# Side-chain changes in a nanobody against a Mesonia META domain-containing protein

The target was a META domain-containing protein from Mesonia, possibly a single domain of the full protein. Its site comprised strands and adjoining loops that mixed charged, polar and small nonpolar side chains.

Target sequence: MKNIGLVLIVMVFSVFGCKSPKEAVAELQSGKYDIVSINGEEIDDKAQVDINFNTEASRVTGSAGCNKYTASYTVENGMLEVKQAAVTKMSCMFMSIETQFLKAMSQVKSYKYKEDMILLLDENKNVILKGKK

Starting nanobody (VHH): QVQLQESGGGLVQPGGSLRLSCAASGSTISDYSVGWYRQDPGKGRELVALINSDGDTDYAGSVKGRFTISRDNAKNTVYLEMSSLKPEDTAVYYCNAAGFDPGGEFLDFWGQGTQVTVSS

Modelled complex:
Amino acid sequence: MKNIGLVLIVMVFSVFGCKSPKEAVAELQSGKYDIVSINGEEIDDKAQVDINFNTEASRVTGSAGCNKYTASYTVENGMLEVKQAAVTKMSCMFMSIETQFLKAMSQVKSYKYKEDMILLLDENKNVILKGKK
Amino acid sequence: QVQLQESGGGLVQPGGSLRLSCAASGSTISDYSVGWYRQDPGKGRELVALINSDGDTDYAGSVKGRFTISRDNAKNTVYLEMSSLKPEDTAVYYCNAAGFDPGGEFLDFWGQGTQVTVSS
Repeated sequence: MKNIGLVLIVMVFSVFGCKSPKEAVAELQSGKYDIVSINGEEIDDKAQVDINFNTEASRVTGSAGCNKYTASYTVENGMLEVKQAAVTKMSCMFMSIETQFLKAMSQVKSYKYKEDMILLLDENKNVILKGKK
Repeated sequence: QVQLQESGGGLVQPGGSLRLSCAASGSTISDYSVGWYRQDPGKGRELVALINSDGDTDYAGSVKGRFTISRDNAKNTVYLEMSSLKPEDTAVYYCNAAGFDPGGEFLDFWGQGTQVTVSS
């Protein structure tokens, strides 16, 4: 009977002593994703919106619909902030998609991976961009 | 094409200050987004400070309030003023100018880097 009490005390100390570390966030990886939705709406794939991450230079590049863009980003503990983009100055039929895409990029605060997709989230954890490899 | 030359790195004590310069030649960089990046061994280059062609600035959270980026278009030069330096600011600092040519191709120019060492 005394050994059961000792085992319970050890298990309690083991629970306290085995506090889980902060949940690790997947490291951002270089790669290209084709954007398939913006703010929950599927986009016309003829717009050719994409994000190419370059983690060696903390850069994103790609096509926003009508224009090419480049932006620097910062990433810390799964928090992702995309800085103001430099964008070419062309017009085409996809300007509405492009405007929505660039606005969504400026609102990104975090990311997560799901299968072959990247999900970009705003500060409220809403998925605002989905990119597929 | 644009060539970038960094200068102003060196050894400094914690709490000290340095001014980095990024002098451009070959073409003007006033229409480019110019940034300072730093690189720790075994990692990619991380953004430190950015100044866009319209003059807007942005900073990494770890340096905000201590570092200031500025642009002197007459000298075709961008500066990084670093104050309240900490040992964790020790890195190679790179200047970058990025933009697009008239045909829409991405142009990306890097300097050779300058070492900043903050040691107690």

All structures and binding outcomes were predicted in silico, and none was measured. Numbering is sequential along each chain and follows no antibody scheme. Residues belong to the binder unless labelled as the target's. Each mutant was compared with its parent, the best design at that point.

## G104Y/F106Y

In CDR3, Gly104 made a backbone hydrogen bond to target Lys68, and Phe106 rested against target Thr70. The variant was predicted to bind far worse. It had no reliable pose, so crowding by either tyrosine remained a conjecture.

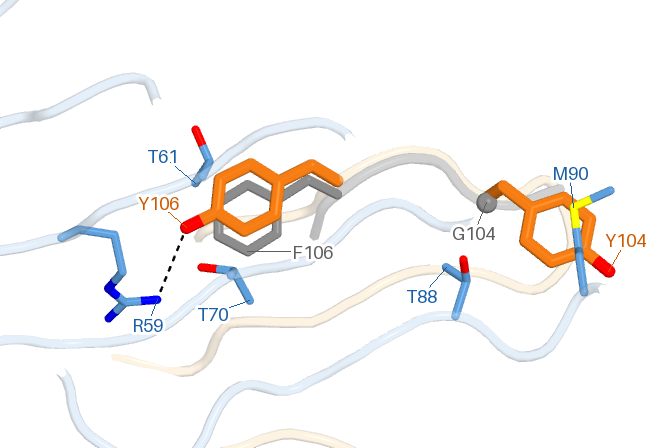
G104Y/F106Y, with old side chains in gray, new ones in orange, and target residues including Arg59, Thr70 and Thr88 in blue. In every panel, a dashed line is a polar contact in that particular model; only those that persist from model to model count as bonds in the text.

## F100L

Phe100 in CDR3 lay across target Lys68, Tyr69, Thr70, Ala86 and Thr88. Predicted affinity for the mutant fell sharply, and no dependable complex emerged. Leucine is also hydrophobic, which suggested that this patch needed the size or flat face of the ring.

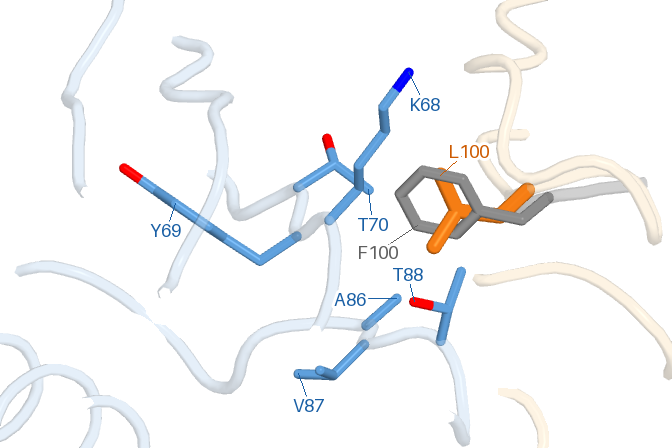
F100L beside target Lys68 to Thr70 and Ala86 to Thr88.

## D56L/Y59R/F100M

Asp56 and Tyr59 in CDR2 grazed target Gln84 and Lys83, respectively, while Phe100 covered the patch around target Tyr69. Following these changes, modelled binding was severely impaired and the pose became uncertain. Loss of the ring may have sufficed, as with leucine, although the CDR2 changes could have contributed.

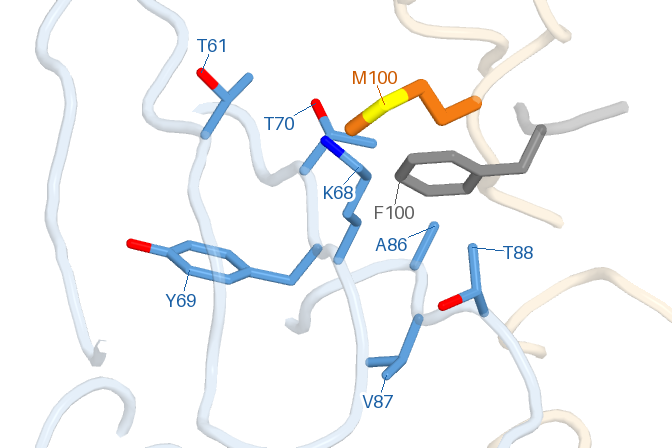
F100M with target residues including Lys68, Tyr69, Thr70 and Ala86.

## S33W

Ser33 in CDR1 had no steady contact with the target. The variant was predicted to bind far better and became the parent. Trp33 packed against target Gln84, Ala85 and Ala86. The large indole probably reached loop surface that serine could not, where small alanines would allow a close approach.

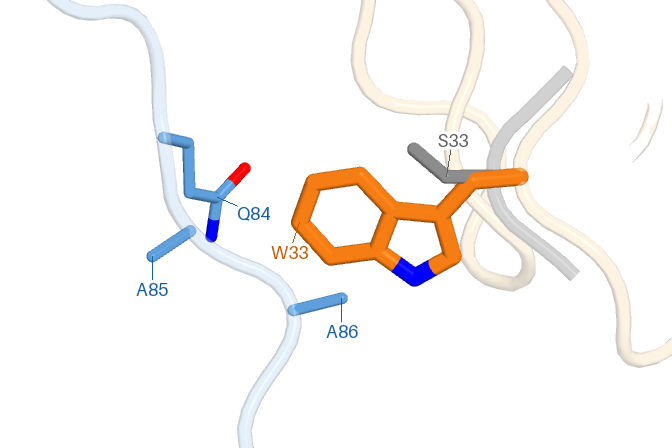
S33W beside target Gln84, Ala85 and Ala86.

## N52F/D58N

In CDR2, Asn52 hydrogen-bonded to target Gln84, and Asp58 lay against target Lys83 in a salt bridge. Predicted affinity dropped steeply, leaving no trustworthy pose. Phenylalanine lacks the hydrogen-bonding amide and asparagine lacks the charge, so either loss could have been responsible.

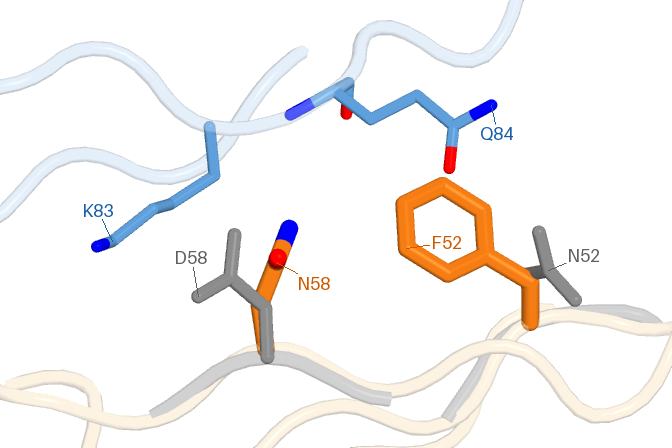
N52F/D58N overlaid on the parent's pose, with target Lys83 and Gln84.

## W33P/N96L

Trp33 covered target Gln84 to Ala86, and Asn96 in CDR3 hydrogen-bonded to target Arg59. Following the two changes, computed binding was greatly weakened and the nanobody could not be placed reliably. Removal of the indole was a likely cause, perhaps compounded by a nonpolar leucine beside the target's arginine.

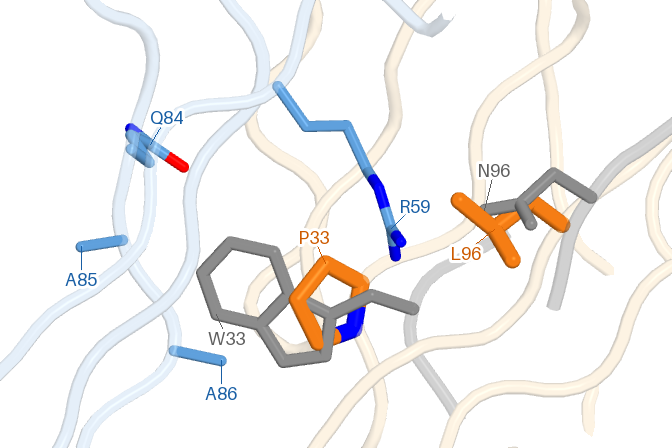
W33P/N96L with target Arg59 and Gln84 to Ala86.

## N96S/G104I/F106H

Asn96 bonded to target Arg59, Gly104 now only brushed target Lys68 and Thr88, and Phe106 met target Thr70. The mutant was predicted to bind far worse, without a settled pose. Serine may have been too short, isoleucine too restrictive for the loop, or histidine too polar; these effects were not separable.

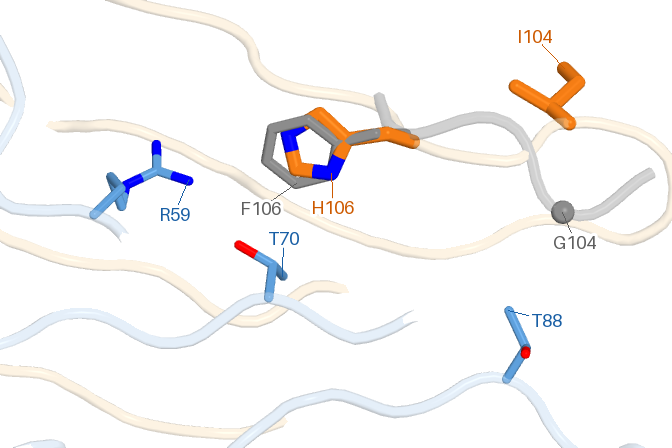
G104I and F106H overlaid on the parent's pose, with target Arg59, Thr70 and Thr88.

## W33P/Y59K/E105G

Trp33 sat on target Gln84 to Ala86, Tyr59 skimmed target Lys83, and Glu105 in CDR3 formed a salt bridge with target Lys68. Predicted affinity went down markedly, and the new contacts could not be assigned. Losing both the indole and a charge pair probably hurt, and Lys59 may have repelled target Lys83.

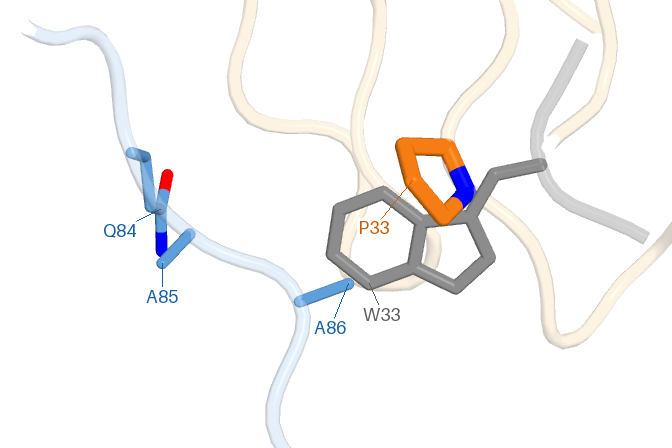
W33P beside target Gln84, Ala85 and Ala86.

## D58S/F100E

Asp58 paired with target Lys83, and Phe100 spanned the patch around target Tyr69 and Ala86. Following these changes, modelled binding was much poorer, with no well-defined complex. Serine could not preserve the salt bridge, and burying a carboxylate in place of the ring would probably be costly.

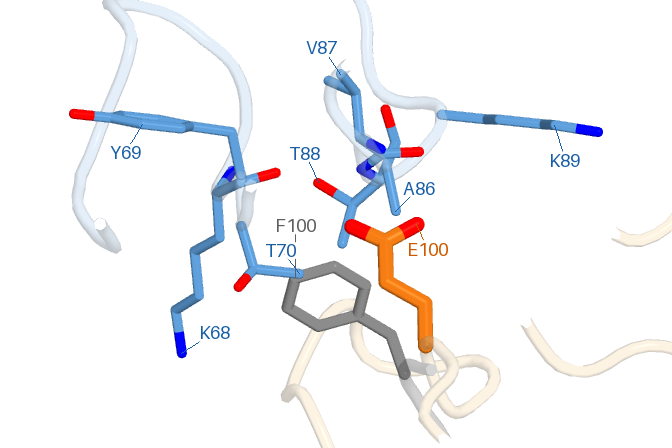
F100E overlaid on the parent's pose, with target Lys68 to Thr70 and Ala86 to Lys89.

## V34M/D54E

Neither Val34 in CDR1 nor Asp54 in CDR2 touched the target consistently. The variant was predicted to bind better, and both changes were carried forward. The new residues also lacked steady contacts, although framework Arg45 gained a backbone-to-backbone hydrogen bond with target Ser58. An indirect effect was possible, but the contacts gave no clear explanation.

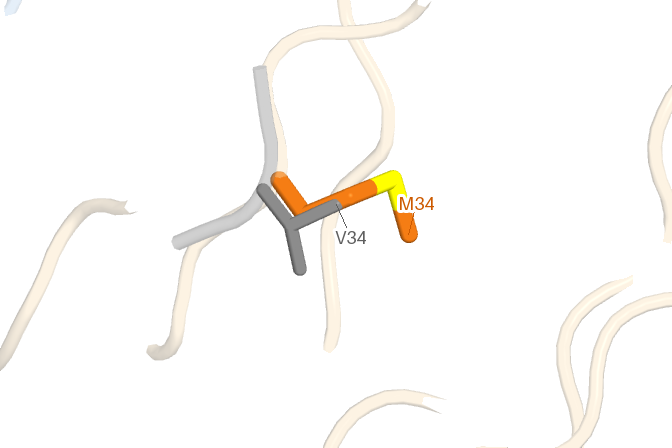
V34M, with no target residue near enough to be drawn.

## L50M/G104S

Leu50 in CDR2 packed against target Ser72 and Lys83, while Gly104 lightly touched target Lys68 and Thr88. Predicted affinity stayed about the same, and the parent was retained. Met50 kept only the contact with target Lys83, and Ser104 made a backbone hydrogen bond to target Lys68. Both differences may have been minor.

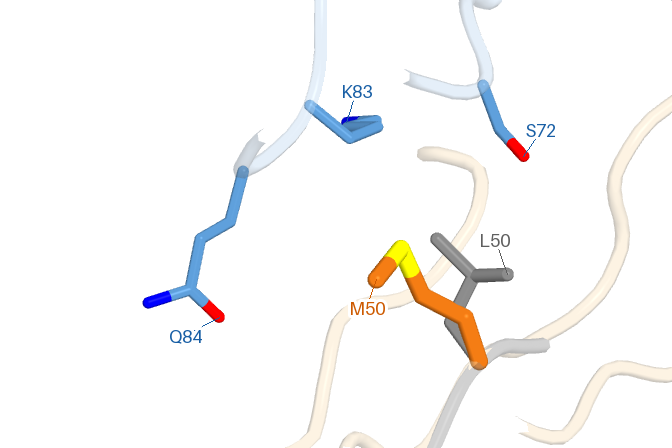
L50M beside target Ser72, Lys83 and Gln84.

## A98V

Ala98 in CDR3 made marginal contact with target Arg59. Following the change, computed binding was essentially unaltered, so it was not adopted. Val98 grazed target Arg59 and Thr70, apparently adding little packing, and Arg45 lost its backbone-to-backbone bond with target Ser58.

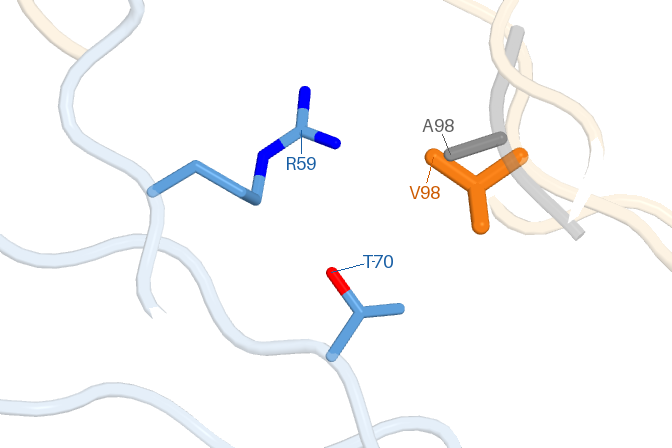
A98V beside target Arg59 and Thr70.

## F106L

Phe106 leaned on target Thr70. The mutant was predicted to bind about as well as the parent, which was kept. Leu106 preserved that contact, suggesting that a ring was dispensable here. Framework Tyr37 exchanged its hydrogen bond to target Arg59 for packing, and the backbone-to-backbone bond between Arg45 and target Ser58 was lost.

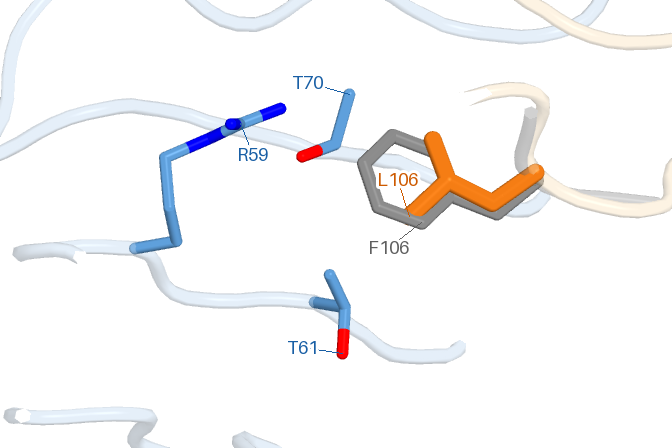
F106L beside target Arg59, Thr61 and Thr70.

## A98P/D108N

Ala98 lay at the edge of target Arg59, with which Asp108 in CDR3 formed a salt bridge. Predicted affinity fell steeply, and no pose was convincing. Neutralizing the aspartate may have cost an important charge pair, or proline may have distorted the backbone.

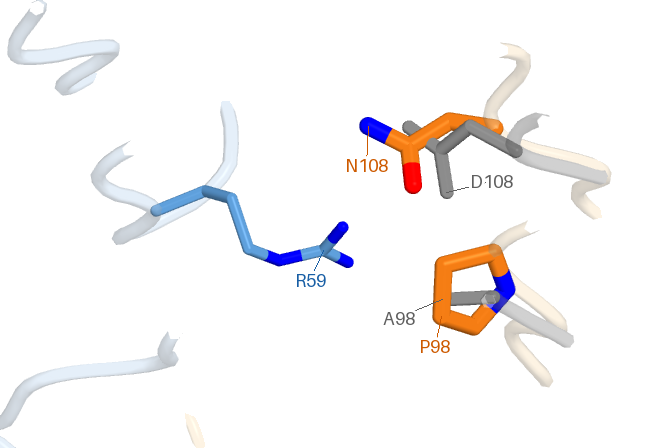
A98P/D108N overlaid on the parent's pose, with target Arg59.

## D31T/A98V/F106L

Asp31 in CDR1 had no steady target contact, Ala98 brushed target Arg59, and Phe106 met target Thr70. Following these changes, the complex showed improved predicted binding, and the mutant became the parent. Thr31 made no steady contact, Val98 grazed target Arg59 and Thr70, and Leu106 stayed against target Thr70. Because A98V and F106L had each been neutral alone, the gain probably arose from D31T or from the combination; the contacts did not account for it.

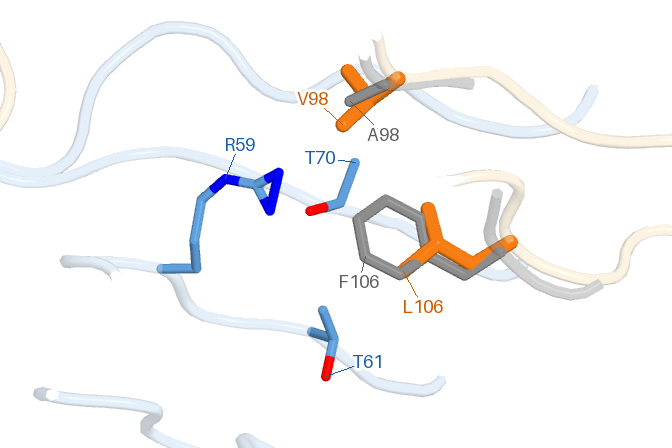
A98V and F106L with target Arg59, Thr61 and Thr70.

## L50M

Leu50 still contacted target Ser72 and Lys83. The variant was expected to bind about equally well and was not carried forward. Met50 again packed against target Lys83 alone, suggesting that either hydrophobic side chain sufficed.

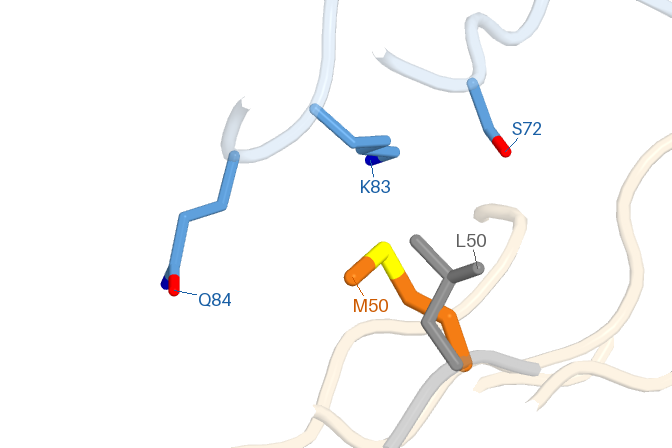
L50M with target Ser72, Lys83 and Gln84.

## Y59V/G104L/L106F

In this parent, Tyr59 made a backbone hydrogen bond to target Lys83, Gly104 skimmed target Lys68 and Thr88, and Leu106 rested on target Thr70. Predicted affinity went down, and the parent was retained. Val59 only grazed target Lys83, while Leu104 reached target Met90. Phe106 spread over target Lys68 to Thr70 and Ala86 to Thr88, and Phe100 lost its packing against target Lys68 to Thr70. Since both phenylalanines had coexisted in earlier parents, Leu104 may have rearranged CDR3, although its effect was not isolated.

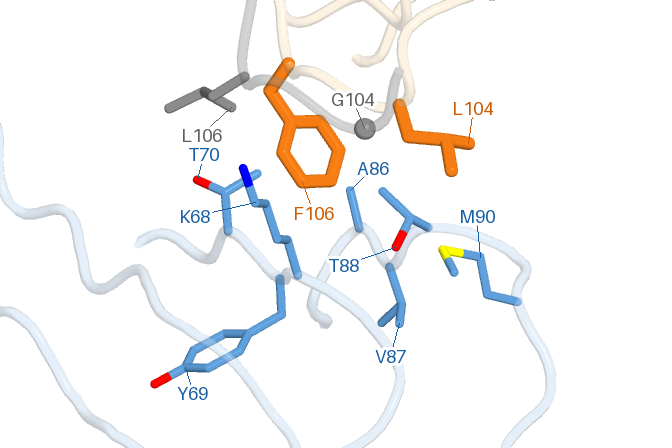
G104L and L106F with target Lys68 to Thr70, Ala86 to Thr88 and Met90.

## S33W, V34M/D54E and D31T/A98V/F106L combined

The best design overall carried these six changes. It had a confidently modelled interface and was predicted to bind far better than the starting nanobody.

Final sequence: QVQLQESGGGLVQPGGSLRLSCAASGSTISTYWMGWYRQDPGKGRELVALINSEGDTDYAGSVKGRFTISRDNAKNTVYLEMSSLKPEDTAVYYCNAVGFDPGGELLDFWGQGTQVTVSS

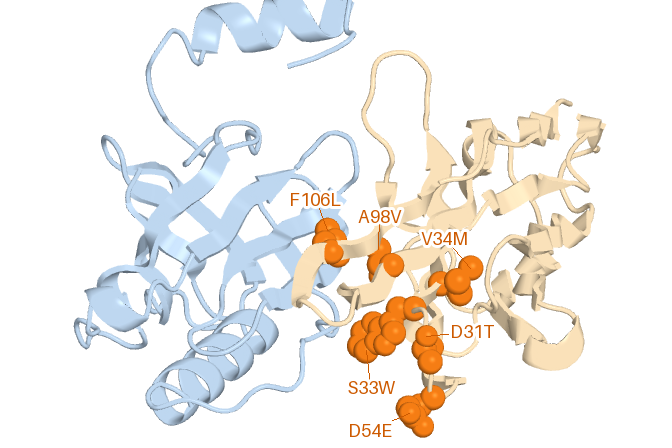
The whole final complex, with the target in pale blue, the binder in pale orange and side chains differing from the start as orange spheres.

The predictions favored two aromatic anchors: tryptophan at binder position 33, against target Gln84 to Ala86, and phenylalanine at 100, across target Lys68 to Thr70 and Ala86 to Thr88. Single changes supported both. Other nonpolar positions were more permissive, accepting leucine or methionine at 50, alanine or valine at 98, and phenylalanine or leucine at 106.

Around the anchors, the favored designs matched the target's basic residues with acids: Asp58 with target Lys83, Glu105 with target Lys68, and Asp108 with target Arg59. Asn52 and Asn96 added hydrogen bonds to target Gln84 and Arg59, respectively. These five residues were changed only alongside others, so their individual importance remained uncertain. Framework Tyr37, Arg45, Leu47 and Trp110 also contacted the target but were never varied.

Overall, the predictions favored keeping both rings, the surrounding acids and amides, and a small residue at 104. They argued against nonaromatic replacements at 100 and, more tentatively, against proline at 33 or 98, bulk at 104, and removal of the salt bridges.